User: The target is a YbjN domain-containing protein from Nitrospira sp., possibly a single domain of it, and the binder is an 84-residue minibinder.

Target sequence: MSTFSTSTTSLYDTTIQALMVAGYKFRTTDDLSIIQLGFSLGNGTYQMFVKIREDQRQVLLFGYMESKVPADKRSKVADALTRANYGVLIGNFELDMDGGELRYKTSVDVDGGQLTPKMVQNLIALNLGTLNRHTPAILSVVYGDIDPQVAIQRVEG

Starting binder: GKEELKKRVKILLEIADEYMKILKEFRREGKDPERVEFLLNFLQNMKEDLEDMLKEDEYPKRLIQTFGKFLIQIKEEIEEIKNQ

Backbone model:
């Protein structure tokens, strides 16, 4: 399939191209290194923020759990996320211990190379797929009092 | 300002419509069918985004500039297909 290609295309342009090829709905502003998307998947609803750092040639993708982790559950959720992170191949879970926001981060540094729309699509799918797959385990720790090790073993087998 | 960006969005919509008409003719002729379907889908998604800008009366300048660049590239694709 022919796609637009130049060696000087901005990361923003390439990212927008990827979103349009995939048919994703997104919002952006003039203040502008951040693109926002929403996703409803099998295990939850997620917001994604894509941050474009043009000068550093970096794209960062943050998929967020809809609900914050309650303060009294954050230590156990951190235990679970540390176990999950040891098993994932690309990206990692992050938990704001002070605010309870839980997110999955994927990113790429393309300095000296070129970003393609397919790379962006793959990073989005991997991010949300990993987050969606782990959501039941995370919720079981928060609301079901399931031991973090047991919860992650159920997801990862 | 806002009125200038609105005018540009309307122009981009007209161009997108024109390119879609040309590509639909290529489709009827069986020219480069995989590329033609890709470009038609891309333009349809762009039109929806441009129409949403008009509906919401919000005009993100950088995105509008990016769409302008995409239409320039699509014109080059159309000329390539025409010369096959």
């Amino acid at each position: 399939m022919s796609t637009f290609s130049t060696s000087t295309t901005s990361l923003y342009d390439t990212t927008i191209q990827a979103l349009m090829v995939a048919g994703y709905k997104f919002r952006t502003t003039d203040d502008l290194s951040i693109i926002q998307l929403g996703f409803s998947l099998g295990n939850g609803t997620y917001q994604m923020f894509v941050k474009i750092r043009e000068d550093q040639r970096q794209v960062l993708l943050f998929g967020y759990m809809e609900s914050k982790v309650p303060a009294d559950k954050r230590s156990k959720v951190a235990d679970a996320l540390t176990r999950a992170n040891y098993g994932v191949l690309i990206g990692n879970f992050e938990l704001d211990m002070d605010g309870g926001e839980l997110r999955y981060k994927t990113s790429v540094d393309v300095d000296g190379g070129q970003l393609t729309p397919k790379m962006v699509q793959n990073l989005i799918a991997l991010n949300l797929g990993t987050l969606n797959r782990h959501t039941p385990a995370i919720l079981s720790v928060v609301y079901g009092d399931i031991d973090p090790q047991v919860a992650i073993q159920r997801v990862e087998g | 300002g806002k009125e200038e960006l609105k005018k540009r969005v309307k122009i981009l919509l007209e161009i997108a419509d024109e390119y879609m008409k040309i590509l639909k003719e290529f489709r009827r002729e069986g020219k480069d069918p995989e590329r033609v379907e890709f470009l038609l889908n891309f333009l349809q998604n762009m039109k929806e985004d441009l129409e949403d800008m008009l509906k919401e009366d919000e005009y993100p300048k950088r995105l509008i500039q990016t769409f302008g660049k995409f239409l320039i590239q699509i014109k080059e694709e159309i000329e390539e297909i025409k010369n096959q």

What does the site look like?

Model: A target helix presents Tyr12, Asp13, Ile16, Gln17, Met20 and Val21. Beside it lie the N-terminal tail, including Phe4, and a loop carrying Lys25, Phe26 and Asp30. The binder meets this surface with helices 2 and 3. All structures and binding effects here are computed predictions, not measurements.

User: The starting binder is the first baseline. Is Leu63→Tyr, in its helix 3, an upgrade?

Model: No, it is a large predicted downgrade. Leu63 nestles against the target's Ile16, Phe26 and Thr28, whereas the variant has no reliable bound arrangement. A rigid, hydroxyl-bearing ring probably fits this hydrophobic spot poorly.

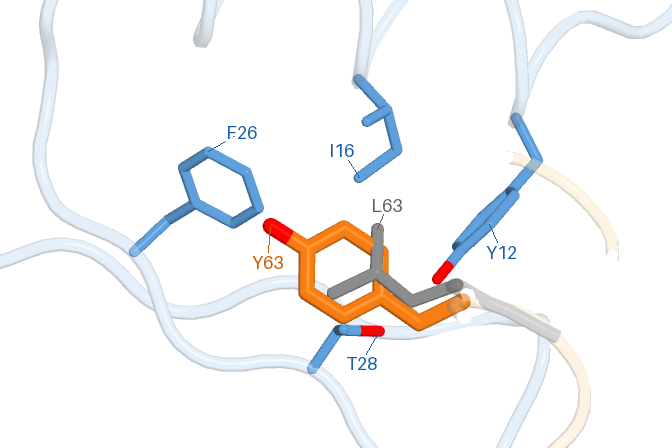
Leu63→Tyr near the target's Ile16, Phe26 and Thr28, with the old side chain gray, the new one orange and target residues blue. Only one of the repeated predictions is pictured each time, with dashes for its possible hydrogen bonds; some don't hold up in repeat predictions, and the text doesn't count them.

User: Does Leu63→Tyr together with Thr66→His, also in helix 3, compromise recognition?

Model: Yes, predicted recognition suffers badly. Thr66 normally hydrogen-bonds to the target's Asp13 and touches Ile16, but this variant cannot be placed with confidence. Tyr63 does that by itself, so the histidine's effect is unknown.

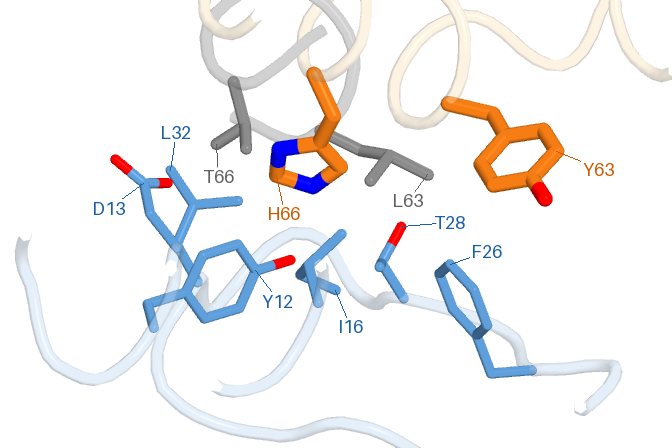
Thr66→His and Leu63→Tyr near the target's Asp13, Ile16 and Phe26.

User: Does Tyr19→His, in helix 1, push affinity up or down?

Model: Neither, by prediction. Neither side chain makes steady contact with the target. Elsewhere, the binder's Phe38 slips off the target's Met1 at no apparent cost.

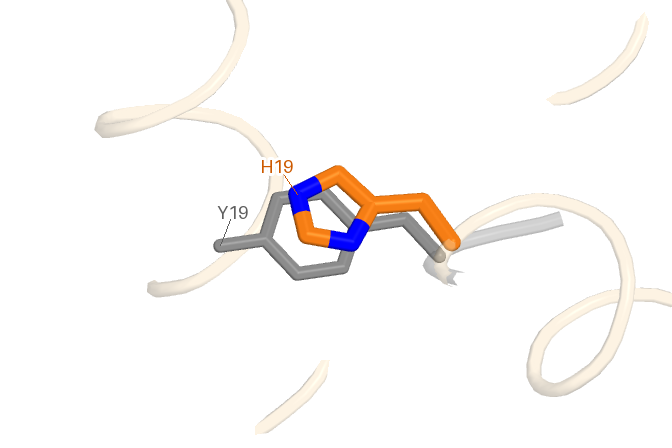
Tyr19→His, with no target residue close enough to draw.

User: Should the Arg35→Thr variant, in helix 2, bind worse than the baseline?

Model: No, it is expected to bind about the same. Arginine only grazes the target's Met1, and threonine only grazes Thr3, so little seems at stake. The binder's Leu39 also loses touch with the target's Phe4.

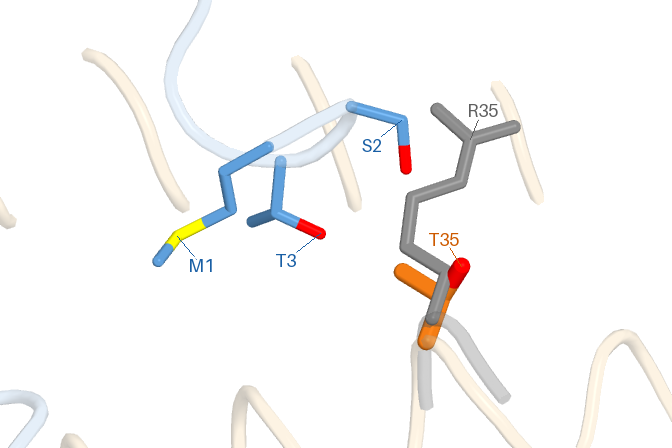
Arg35→Thr beside the target's Met1, Ser2 and Thr3.

User: Describe the change in affinity from Asn41→Phe in helix 2 plus Lys69→Tyr in helix 3.

Model: Predicted affinity falls sharply. In the baseline, Asn41 brushes the target's Val21 and Lys69 forms a salt bridge with its Asp13. The variant yields no trustworthy complex. Lost charge pairing or added bulk could be responsible, and this step cannot separate the substitutions.

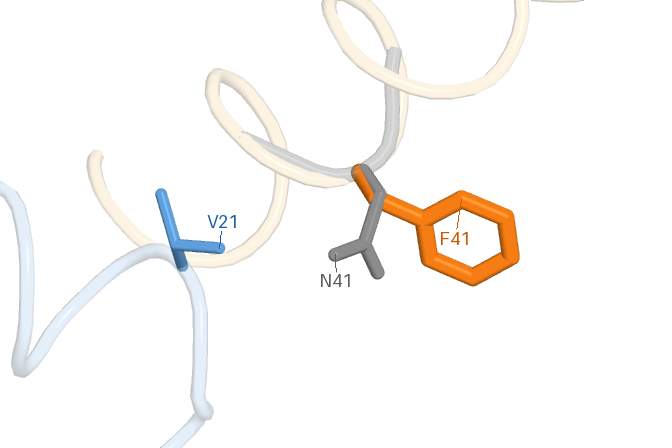
Asn41→Phe near the target's Val21, with the variant laid onto the earlier design's pose.

User: How does binding shift, if at all, with Gln73→Gly in helix 3?

Model: Predicted binding shifts upward, and this becomes the baseline. Glutamine rests on the target's Phe4, while glycine just skims Phe4 and Ser5. The binder's Phe38 gains the target's Ser2 and Lys69 gains Thr8, although Leu39 leaves Phe4. Glycine usually destabilizes helices, but removing the side chain may give the target's tail room to settle.

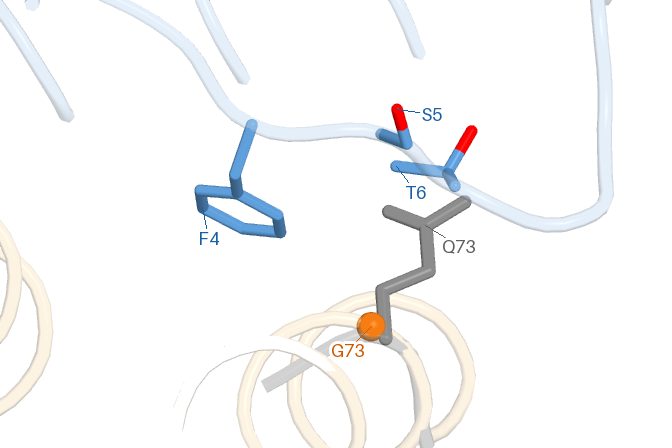
Gln73→Gly beside the target's Phe4, Ser5 and Thr6.

User: Is Phe42→Leu in helix 2, with Arg62→Lys in helix 3, an upgrade on that baseline?

Model: No, it is a predicted downgrade. Phe42 spans the target's Phe4, Gln17, Met20 and Val21, while the smaller leucine reaches only Phe4 and Met20. Lys62 keeps arginine's contacts with the target's Tyr12, Asp30 and Ser33 but loses the salt bridge to Glu54. Reduced hydrophobic coverage is a plausible cause, though neither substitution is isolated.

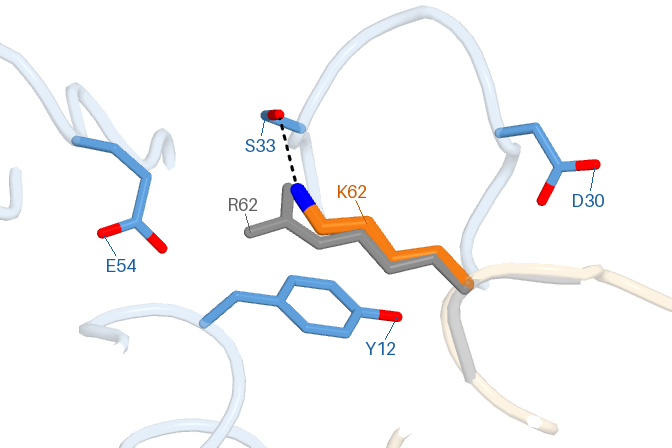
Arg62→Lys near the target's Tyr12, Asp30, Ser33 and Glu54.

User: Does Phe38→Met in helix 2, with Glu77→Arg in helix 3, compromise recognition?

Model: No, predicted recognition is essentially unaffected. Phe38 covers the target's Met1 through Phe4 and Val21, and Glu77 touches Phe4, yet neither replacement holds a steady contact. The binder's Arg62 also trades hydrogen bonds for contact with the target's Leu32. The contacts do not explain why so much loss is tolerated.

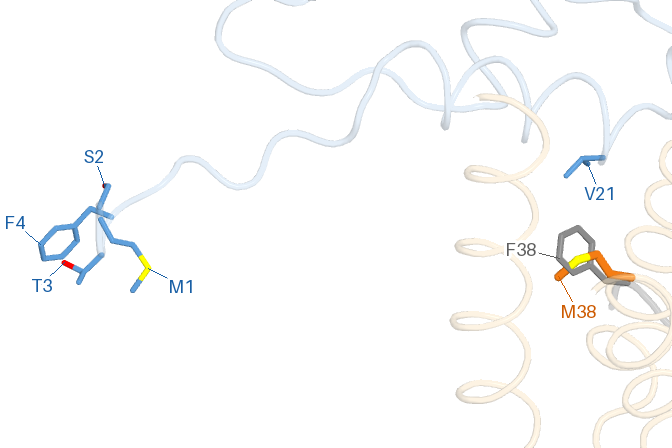
Phe38→Met near the target's Met1 through Phe4 and Val21.

User: Does Glu56→Arg in helix 2, with Arg62→Gln, push affinity up or down?

Model: Neither direction, according to the prediction. Arg56 turns a salt bridge with the target's Arg27 into a meeting of like charges. Gln62 stays against the target's Tyr12 but gives up the bonds to Asp30, Ser33 and Glu54. The binder's Asp49 and Asp52 also lose their salt bridges to the target's Lys25. These polar links seem to contribute little, perhaps because water competes for them.

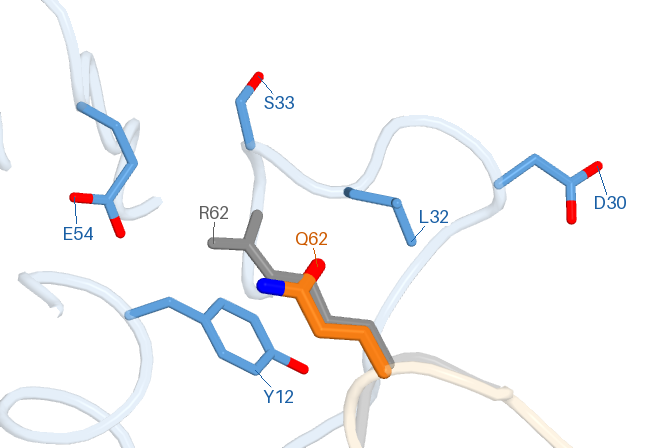
Arg62→Gln near the target's Tyr12, Asp30, Leu32, Ser33 and Glu54.

User: Should the Leu63→Met variant bind worse than the baseline?

Model: Yes, it is predicted to bind far worse. Methionine keeps the target's Phe26, reaches Thr28 and makes a backbone hydrogen bond to Tyr12, but loses Ile16. New contacts from the binder's Pro60 and Phe70 do not compensate. Taken with the tyrosine result, this suggests the position needs leucine's compact, branched shape, and hydrophobicity alone is insufficient.

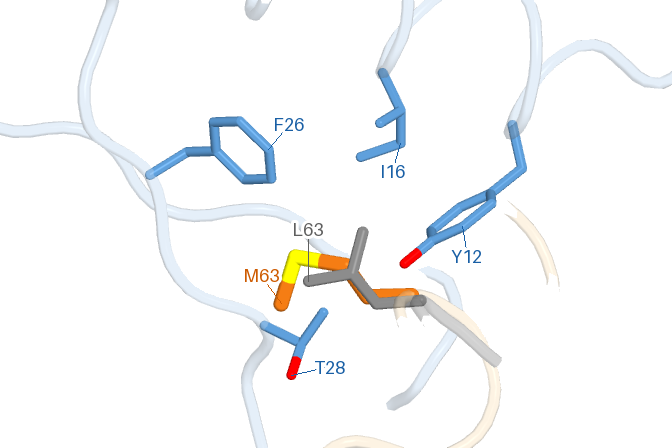
Leu63→Met among the target's Tyr12, Ile16, Phe26 and Thr28.

User: What happens to affinity with Phe42→His plus Ile74→Ala in helix 3?

Model: Predicted affinity drops steeply, and no dependable bound arrangement emerges. Both original side chains lie against the target's Phe4, and Phe42 also covers Met20 and Val21. A polar ring and a shortened side chain probably weaken this hydrophobic cluster, in unknown shares.

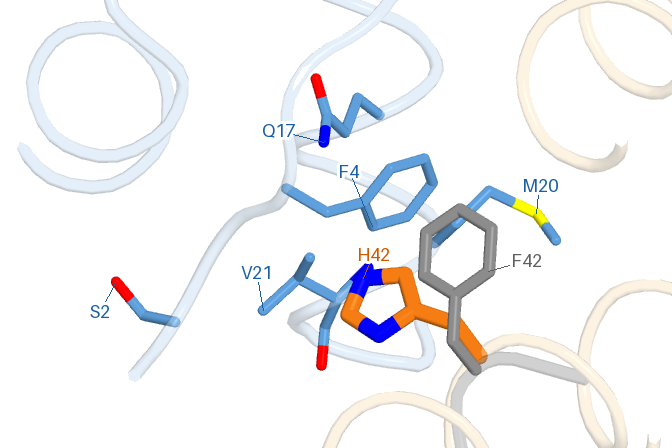
Phe42→His near the target's Phe4, Gln17, Met20 and Val21, with the variant laid onto the earlier design's pose.

User: Does binding shift with Glu58→Trp, in the loop before helix 3?

Model: Predicted binding stays about where it is. A salt bridge to the target's Arg27 gives way to contact with Thr28 and Thr29. The exchange may be even, or this edge of the site may matter little.

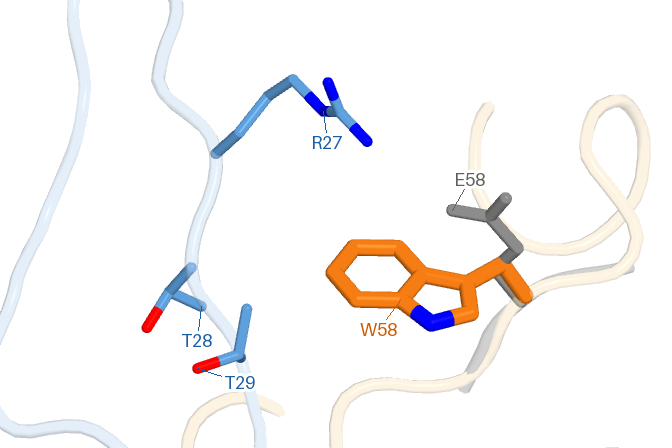
Glu58→Trp beside the target's Arg27, Thr28 and Thr29.

User: Is Asp49→Ile, in helix 2, an upgrade?

Model: Yes, it is a predicted upgrade and joins Gly73 in the baseline. Aspartate pairs with the target's Lys25, whereas isoleucine leans against Phe26. The binder's Phe70 gains the target's Met20, and Arg62 hydrogen-bonds to the backbone of Leu32. Asp52's salt bridge to the target's Lys25 and the backbone bonds to its Asp30 disappear. Burying nonpolar surface apparently outweighs those losses.

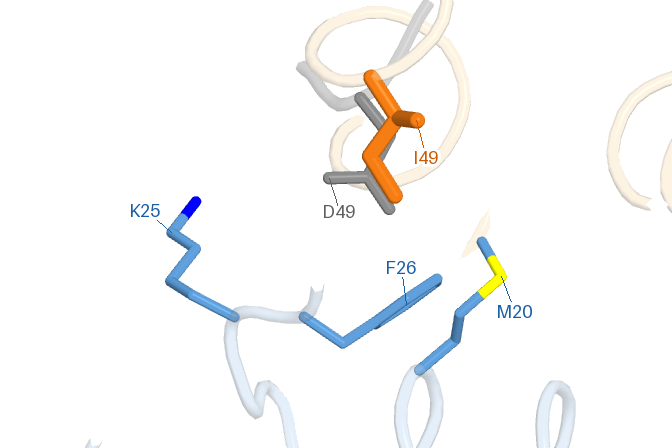
Asp49→Ile near the target's Met20, Lys25 and Phe26.

User: Does Asn45→Tyr in helix 2, with Arg62→Val, compromise recognition?

Model: No, predicted recognition improves, and both substitutions enter the baseline. Asn45 hydrogen-bonds to the backbone of the target's Met20, while tyrosine lies over Met20 and Gly23 and bonds to the backbone of Tyr24. Val62 drops the salt bridge to the target's Glu54 and the bond to Leu32, fitting against Tyr12, Asp30 and Leu32. Both offer nonpolar surface, but this step alone cannot assign credit.

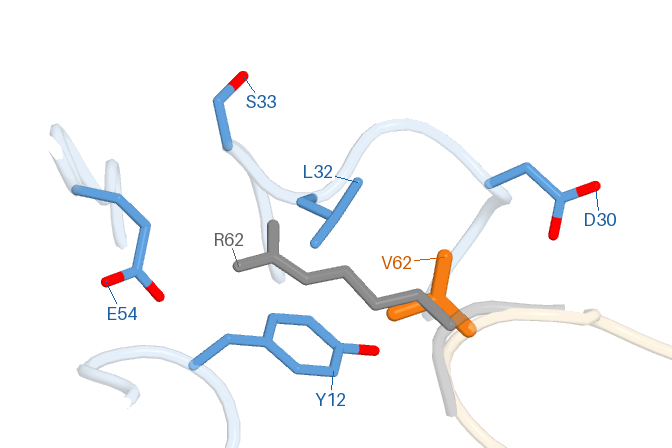
Arg62→Val near the target's Tyr12, Asp30, Leu32, Ser33 and Glu54.

User: Does Ile74→Ala by itself push affinity up or down?

Model: Down, by prediction. Isoleucine presses against the target's Phe4, which alanine hardly reaches. That ring seems to need a substantial hydrophobic partner here, even though glycine is favored next door at binder position 73.

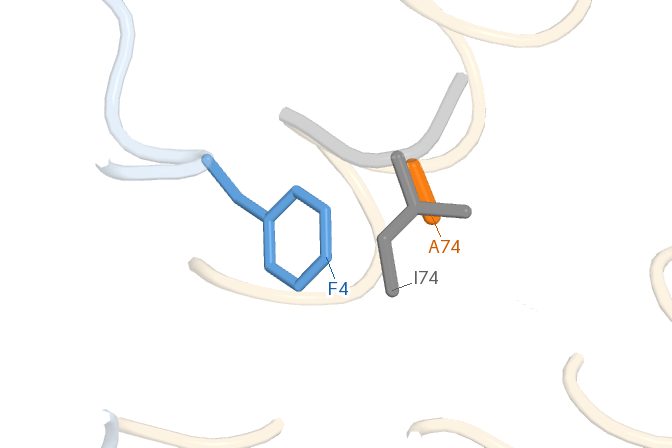
Ile74→Ala beside the target's Phe4.

User: Should a variant with Leu63→Tyr and Glu77→Thr bind worse than the baseline?

Model: Yes, far worse in the prediction, with no convincing placement on the target. In the baseline, Leu63 touches the target's Ile16 and Phe26, while Glu77 touches Phe4 and hydrogen-bonds to the backbone of Ser5. Tyr63 is the likely cause, given its effect alone, so Thr77 cannot be judged.

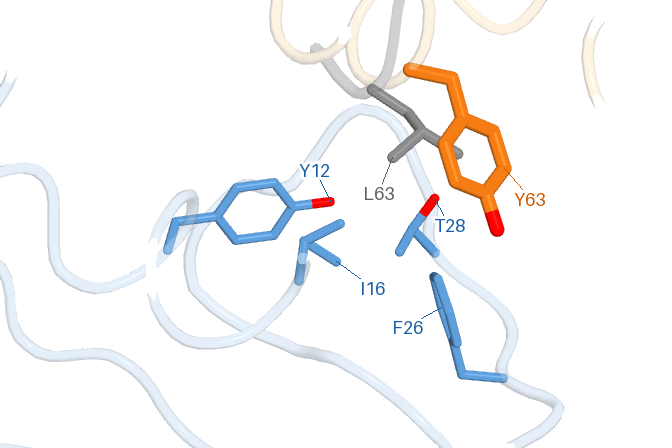
Leu63→Tyr near the target's Tyr12, Ile16, Phe26 and Thr28.

User: Describe the change in affinity from Tyr45→Asn, with Val62 left in place.

Model: Predicted affinity falls, so Tyr45 stays. Asparagine restores the hydrogen bond to the backbone of the target's Met20, but loses the packing over Met20 and Gly23 and the bond to Tyr24. This isolates a benefit from tyrosine, probably because it combines surface coverage with hydrogen bonding.

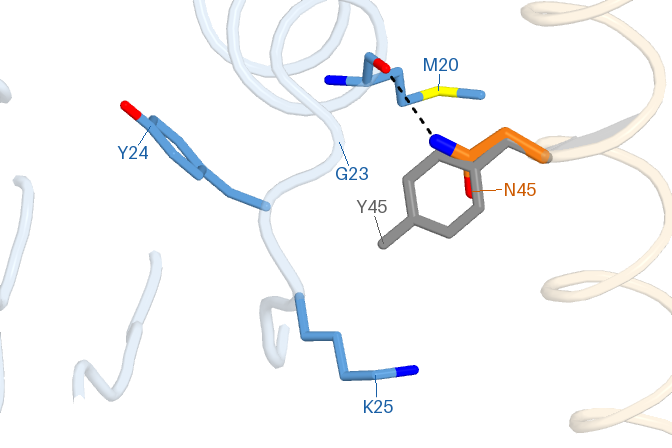
Tyr45→Asn near the target's Met20, Gly23, Tyr24 and Lys25.

User: Which design is best overall?

Model: The one carrying Asn45→Tyr, Asp49→Ile, Arg62→Val and Gln73→Gly. It is predicted to bind far better than the start, with a confidently modelled interface.

Final binder: GKEELKKRVKILLEIADEYMKILKEFRREGKDPERVEFLLNFLQYMKEILEDMLKEDEYPKVLIQTFGKFLIGIKEEIEEIKNQ

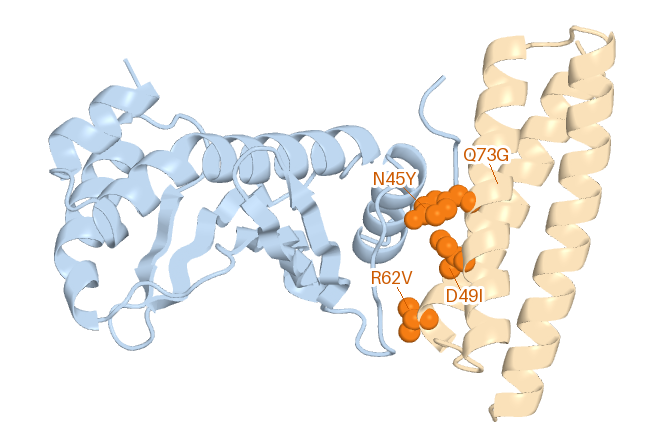
The final complex, with the target pale blue, the binder pale orange and side chains that differ from the start as orange spheres.

User: What does this target want from a binder?

Model: The predictions favor well-fitted hydrophobic coverage of the target's Phe4, Ile16, Met20 and Phe26. On the binder, that means leucine at 63, isoleucine at 49 and 74, and tyrosine at 45, whose hydroxyl can also bond to the target's backbone. Glycine is preferred over glutamine at 73, beside the target's tail.

The binder's Phe42 and Phe70 span the center of the site, and Thr66 and Lys69 pair with the target's Asp13. These look worth keeping, although none is tested alone. Binder position 62 accommodates valine, and salt bridges to the target's Lys25, Arg27 and Glu54 appear dispensable.

The predictions argue against tyrosine or methionine at binder position 63 and alanine at 74. Paired substitutions also suggest caution about a smaller or more polar residue at 42, and about aromatic rings at 41 and 69 together.